Substitutions in an antibody Fv modelled against an arylsulfate sulfotransferase

The target was an arylsulfate sulfotransferase from Acetobacteraceae, possibly a single domain of it.

Target (residues written without a prefix): MTRHLLKRSLILSGHGTSVALEPEFWAVLDSMAEQRGLTIGKLVEAIDGNRDPNRPLASALRVAALQIT

Starting binder (heavy chain H: and light chain L:, each numbered sequentially): VH: QVQLQQWGAGLLKPSETLSLTCAVYGGSLRIIAGSWIRQPPGKGLEWIGEILGSIGENYNPSLKSRVTISVDTSKNQFSLKLSSVTAADTAVYYCARPEIIGMFFSMANWGQGTLVTVSS VL: DVVMTQSPLSLPVTPGEPASISCRSSQSLLDDIGINFLDWYLQKPGQSPQLLIYLASNRASGVPDRFSGSGSGTDFTLKISRVEAEDVGVYYCMQYSPSLDTFGQGTKVEIK

Every structure and outcome here is a computed prediction, not a measurement.

The first mutant, L:F37G, was expected to lower affinity for the target relative to the starting design, which served as the reference. L:Phe37, in CDR-L1, had packed against Gln35 on a target helix. Glycine has no side chain to cover that surface, and the mutant could not be placed on the target with confidence. The ring probably supplied useful packing, so it was kept.

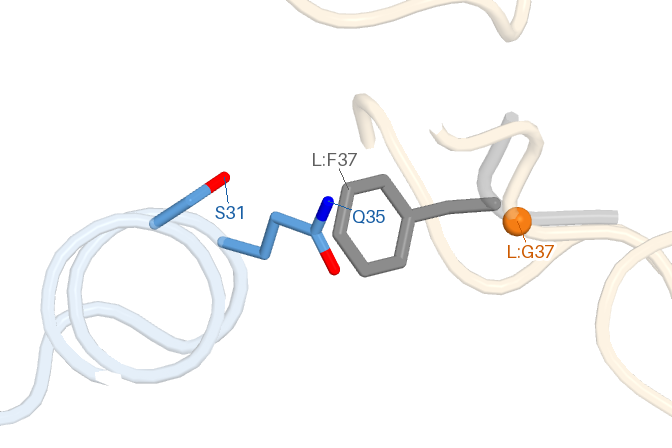
L:F37G beside Ser31 and Gln35, with the old side chain in gray, the new one in orange and target residues in blue. Only one of the repeated predictions is pictured each time, with dashes for its possible hydrogen bonds; only those that persist from model to model count as bonds in the text.

H:R30Y + H:I100R was likely a setback for binding. In CDR-H1, H:Arg30 had formed a salt bridge with Asp48 and hydrogen bonds to the backbone of Asp48 and Gly49. In CDR-H3, H:Ile100 had rested against Asn50 and Arg51. Tyrosine cannot replace the salt bridge, and an arginine at H:100 could bring positive charge close to Arg51. Either might have hurt, but no reliable pose emerged to separate them, and the reference stood.

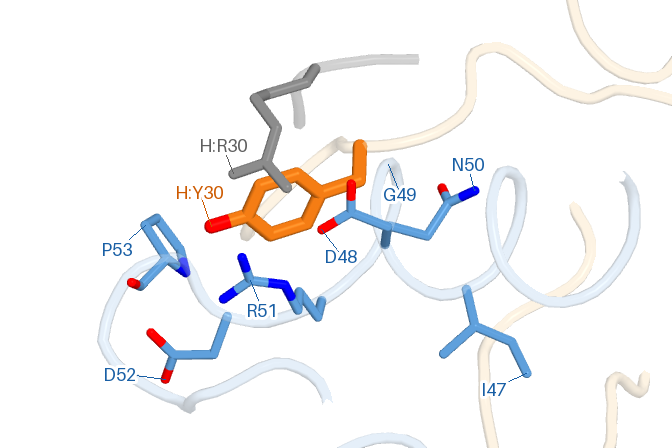
H:R30Y overlaid on the reference pose, with the target stretch from Ile47 to Pro53.

For H:L29D + L:I35P, the binding prediction was a loss relative to the reference. H:Leu29 had only grazed Gly49 and Asn50, while L:Ile35 had packed against Ile68 near the target's C-terminus. Aspartate put a charge in place of a nonpolar side chain, and proline both shortened the partner of Ile68 and constrained the CDR-L1 backbone. The mutant's position on the target was uncertain, so these remained possible causes only. Neither substitution was kept.

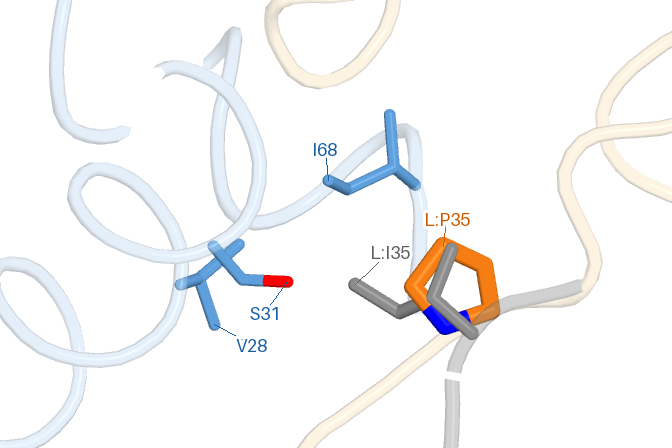
L:I35P overlaid on the reference pose, near Val28, Ser31 and Ile68.

When H:I100Q was introduced, the predicted verdict for binding was essentially no change. Glutamine is a reasonable neighbor for the polar Asn50 and Arg51, which the isoleucine had touched, although the model gave no dependable pose to show such contacts. At this stage the position apparently tolerated a neutral polar side chain. The reference retained isoleucine.

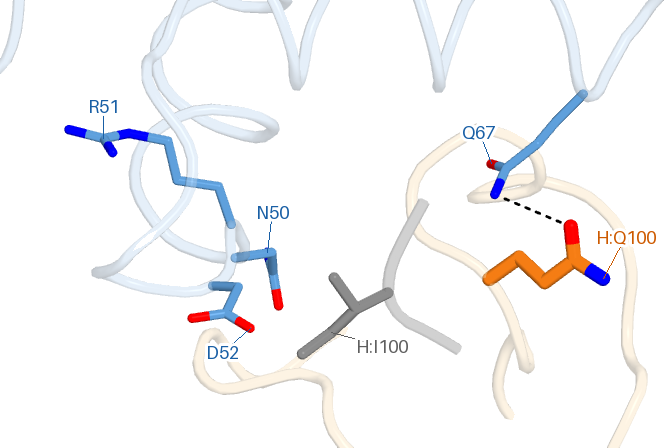
H:I100Q with Asn50, Arg51, Asp52 and Gln67.

With H:L52G + H:I101L + L:Y96S in place, the binder was predicted to underperform the reference. H:Leu52 of CDR-H2 had packed on Leu38, H:Ile101 had lain against Arg55 and Val63, and L:Tyr96 of CDR-L3 had made a backbone hydrogen bond to Gln35. Removing the leucine's nonpolar contact was a plausible cost, but three simultaneous changes and an unresolved pose left the cause open. All three were discarded.

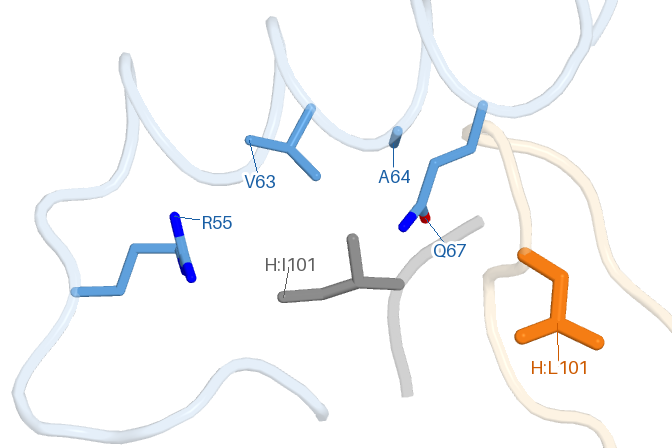
H:I101L overlaid on the reference pose, among Arg55, Val63, Ala64 and Gln67.

H:G102P + H:F104T was expected to raise affinity by a large margin. Both positions lie in CDR-H3. H:Gly102 had hydrogen-bonded to Gln67 through its backbone, whereas the proline packed against that residue. H:Phe104 had packed on Ala46, but the smaller threonine only brushed Met32 and Ile68. Ala46 was now covered by H:Ile31 and H:Ile100, and H:Asn58 gained a hydrogen bond to the backbone of Arg36. H:Arg30 no longer sat near the like charge of Arg51, while the contacts of H:Ser28 with Pro53 and of H:Arg97 with Asn50 were lost.

Such widespread changes suggested that the binder had reseated itself. Proline may have stiffened the loop, and removing the bulky ring may have let its neighbors approach the helix, but neither substitution was tested alone. The pair became the new reference.

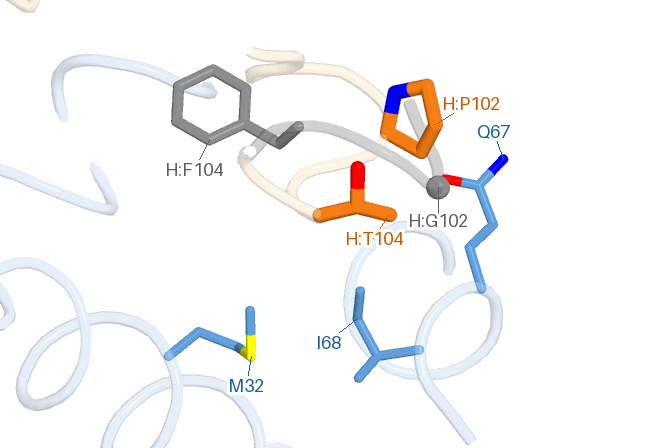
H:G102P + H:F104T with Met32, Gln67 and Ile68, the earlier binder overlaid on the mutant's pose.

L:Y96R was likely an improvement in binding. In the reference, the backbone of L:Tyr96 hydrogen-bonded to both Gln35 and Arg36. Arginine kept only the bond to Gln35 and placed its charge near Arg36, so its own contacts did not explain the gain. The benefit may have been indirect, since L:Ser97 acquired a backbone hydrogen bond to Gln35 and H:Glu50 packed against Arg36, although H:Ile101 lost touch with Arg51. The substitution was carried forward.

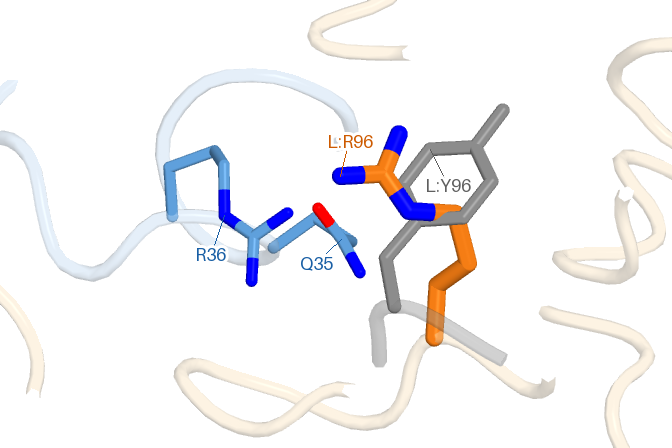
L:Y96R next to Gln35 and Arg36.

The binding prediction for H:M103Y + L:F37I was a large loss relative to the reference. H:Met103 of CDR-H3 had reached into a hydrophobic pocket lined by Leu29, Met32, Leu43, Ala64 and Ile68, and L:Phe37 had covered Met32 and Gln35. A rigid, hydroxyl-bearing ring may not fit where flexible methionine did, and isoleucine lacks the broad face of phenylalanine. No trustworthy pose was found to distinguish these effects, and both substitutions were dropped.

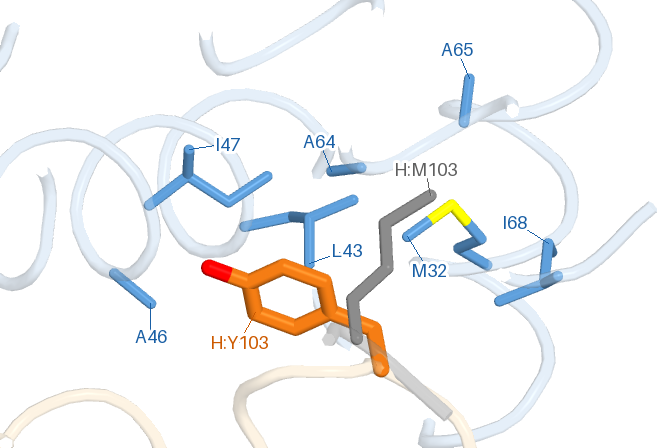
H:M103Y among Met32, Leu43, Ala46, Ile47, Ala64, Ala65 and Ile68.

When H:S54I + H:I55V + H:F105R was introduced, the predicted verdict was severe impairment. In CDR-H2, H:Ser54 had lightly touched Lys42, and H:Ile55 had packed on Leu38, Lys42 and Ala46. H:Phe105 of CDR-H3 had lain against Met32, Arg36 and Leu43. Arginine there would bring a charge to two hydrophobic residues and another arginine, making it the chief suspect on chemical grounds. The mutant could not be positioned reliably to confirm this, and the reference was unchanged.

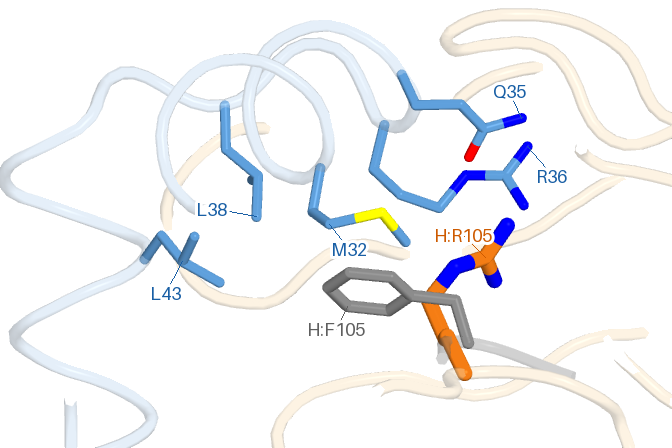
H:F105R overlaid on the reference pose, with Met32, Gln35, Arg36, Leu38 and Leu43.

With H:S54R + H:G56P in place, the binder was predicted to fall far short of the reference. The original serine and glycine had made only glancing contact with Lys42 and Leu38, respectively, and neither replacement touched the target consistently. Farther away, H:Arg30 lost its hydrogen bond to the Gly49 backbone, and L:Ser97 and L:Ser99 lost theirs to Gln35. H:Ile100 gained packing on Asn50 and L:Pro98 on Gln35. Proline cannot adopt many of the conformations open to glycine, so a distorted CDR-H2 may have shifted the binder; arginine might also have been unwelcome near Lys42. The pair was set aside.

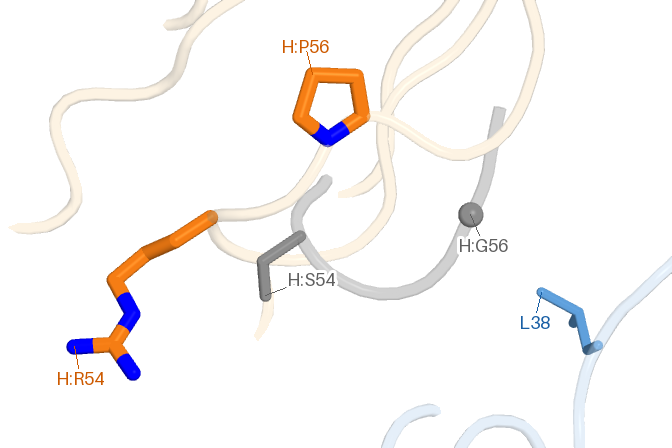
H:S54R + H:G56P near Leu38.

H:L29V + L:I35M + L:F37D was expected to lower affinity sharply. The original residues had packed on Asn50, on Ile68, and on Met32 and Gln35, respectively. The first two substitutions stayed hydrophobic, but aspartate replaced an aromatic ring with a small charged group beside Met32. That looked the most costly, in keeping with the earlier losses at L:37, though without a well-defined pose it was only an inference. Nothing was carried forward.

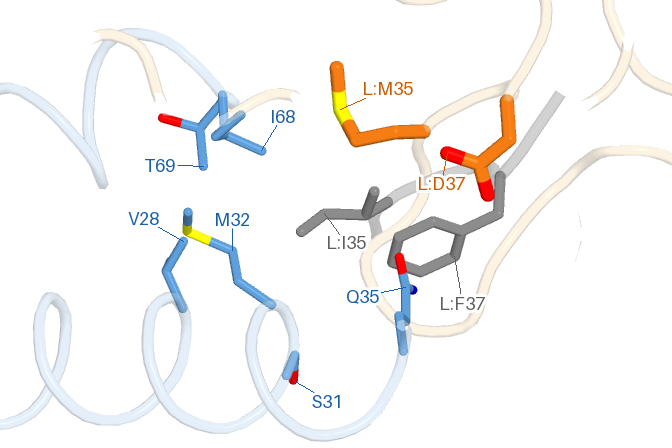
L:F37D and L:I35M with Val28, Ser31, Met32, Gln35, Ile68 and Thr69.

H:I31E + L:I33L was likely a major setback for binding. Leucine at L:33 preserved the packing on Ala27, Val28 and Ser31. Glutamate at H:31, however, gave up the packing on Ala46 and sat near Glu45, where repulsion was a probable cost. The hydrogen bonds from L:Ser97 and L:Ser99 to Gln35 disappeared, as did the packing of H:Glu50 on Arg36, and H:Arg30 came close to Arg51 again. New contacts from H:Arg97 and H:Ile100 to Asn50 apparently did not compensate. The reference stood.

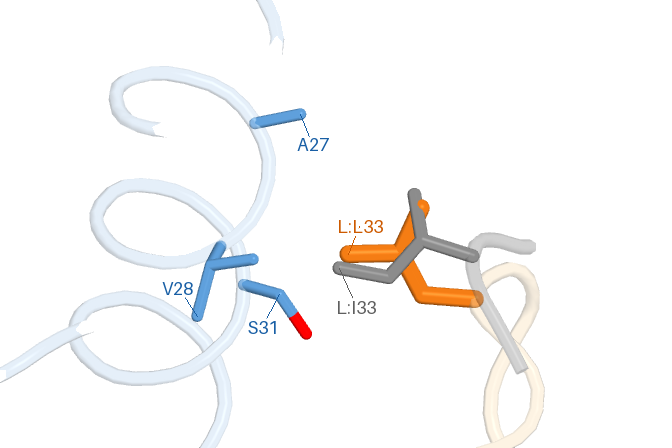
L:I33L against Ala27, Val28 and Ser31.

For H:L29F + H:A33L + H:M103A, the binding prediction was a gain over the reference. In CDR-H1, phenylalanine at H:29 packed on Asn50 as leucine had, and leucine at H:33 just reached Asn50, where alanine had made no lasting contact. Alanine at H:103 gave up most of methionine's pocket contacts but still packed on Ala64 and added a backbone-to-backbone hydrogen bond with it. H:Arg30 regained its salt bridge and hydrogen bond with Asp48, and H:Arg97 bonded to Asn50. Lost were the hydrogen bond from H:Arg30 to the Gly49 backbone and the packing of H:Glu50 on Arg36 and H:Ile101 on Asn50.

Filling the pocket was evidently not required in the model, and a small side chain may have let the loop backbone come closer. The credit could not be divided, and all three substitutions entered the reference.

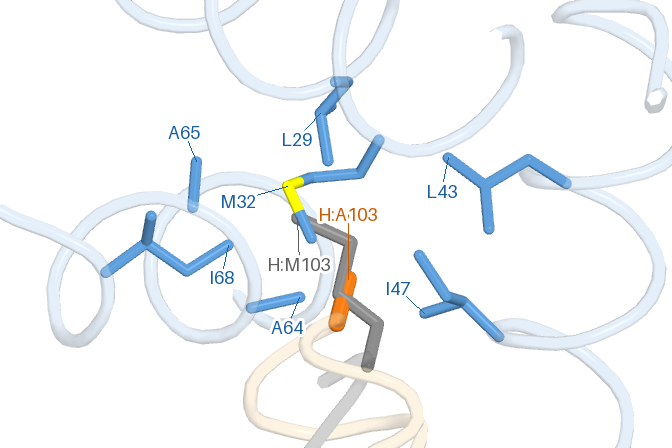
H:M103A with Leu29, Met32, Leu43, Ile47, Ala64, Ala65 and Ile68.

When H:I101L + L:D31N was introduced, the predicted verdict was roughly no change. Leucine kept isoleucine's contacts with Arg51 and Ala64 and traded Ile47 for Asn50, while H:Ala103 stopped packing on Ala64. In CDR-L1, asparagine hydrogen-bonded to the target's Ser31 just as aspartate had, so that bond did not seem to need a charge. These conservative substitutions were not adopted from this mutant.

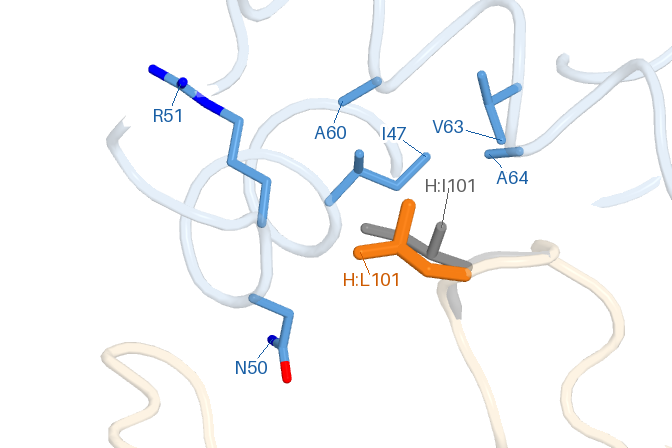
H:I101L among Ile47, Asn50, Arg51, Ala60, Val63 and Ala64.

With H:I55V + L:D31N in place, the binder was predicted to outbind the reference. Valine kept the packing on Lys42 and Glu45 but no longer reached Leu38. Asparagine again preserved the bond to Ser31, and H:Ile31 gained packing on Gly49. Because L:D31N had also appeared in the preceding, neutral mutant, the shorter side chain at H:55 may have helped, perhaps by letting the heavy chain settle against the helix. Neither substitution was isolated, however, and valine had not rescued the mutant carrying H:S54I and H:F105R. Both were kept.

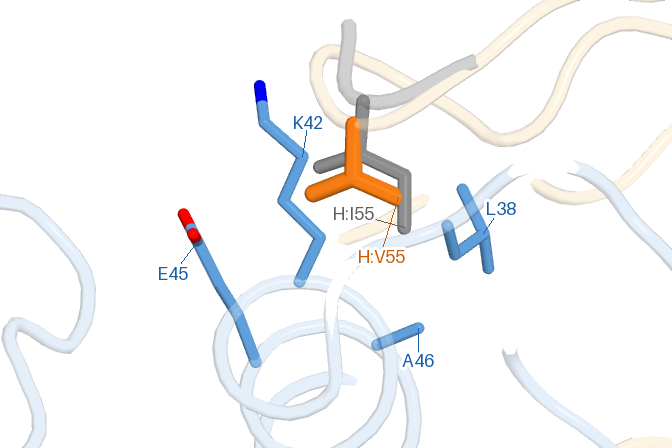
H:I55V with Leu38, Lys42, Glu45 and Ala46.

This last mutant was the best design overall, with a confidently modelled interface and predicted binding far better than that of the start. It carried H:L29F + H:A33L + H:I55V + H:G102P + H:M103A + H:F104T + L:D31N + L:Y96R.

Final binder: VH: QVQLQQWGAGLLKPSETLSLTCAVYGGSFRIILGSWIRQPPGKGLEWIGEILGSVGENYNPSLKSRVTISVDTSKNQFSLKLSSVTAADTAVYYCARPEIIPATFSMANWGQGTLVTVSS VL: DVVMTQSPLSLPVTPGEPASISCRSSQSLLNDIGINFLDWYLQKPGQSPQLLIYLASNRASGVPDRFSGSGSGTDFTLKISRVEAEDVGVYYCMQRSPSLDTFGQGTKVEIK

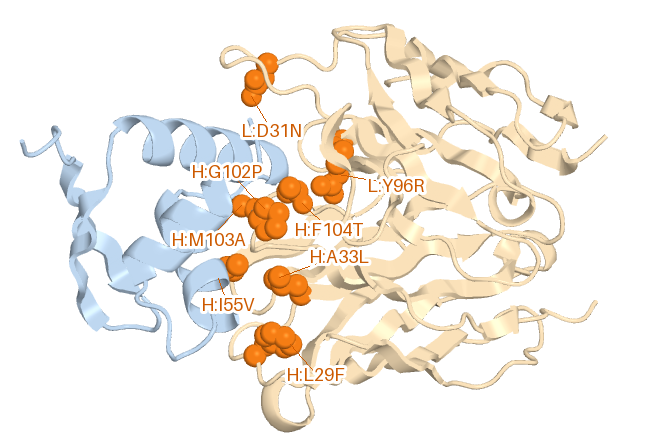
The whole final complex, with the target in pale blue, the binder in pale orange and the side chains that differ from the start as orange spheres.

Taken together, the predictions favored a CDR-H3 with a compact tip and hydrophobic flanks. H:Pro102 met Gln67, H:Ala103 bonded to the Ala64 backbone, and H:104 was a small threonine. On one side, aliphatic residues at H:100 and H:101 covered Leu43, Ala46, Ile47 and Ala64, and on the other, H:Phe105 lay against Arg36, Leu38 and Leu43. Around this loop, the favored design had an aromatic ring at L:37 over Met32 and Gln35, and nonpolar side chains at H:31 by Ala46, H:29 and H:33 by Asn50, H:52 by Leu38, H:55 by Lys42, L:33 by Val28, and L:35 and L:55 by Ile68.

The polar anchors were H:Arg30 with Asp48, the acidic H:Glu50 and L:Asp101 with Arg36, H:Arg97 with Asn50, a hydrogen-bonding side chain at L:31 with Ser31, and the CDR-L3 backbone with Gln35. Arginine was preferred to tyrosine at L:96 despite the nearby Arg36. The predictions argued against losing the ring at L:37 and, less firmly because these changes came in combinations, against an acid at H:31, a bulky ring at H:103, arginine at H:100 or H:105, glycine at H:52, and proline at H:56 or L:35.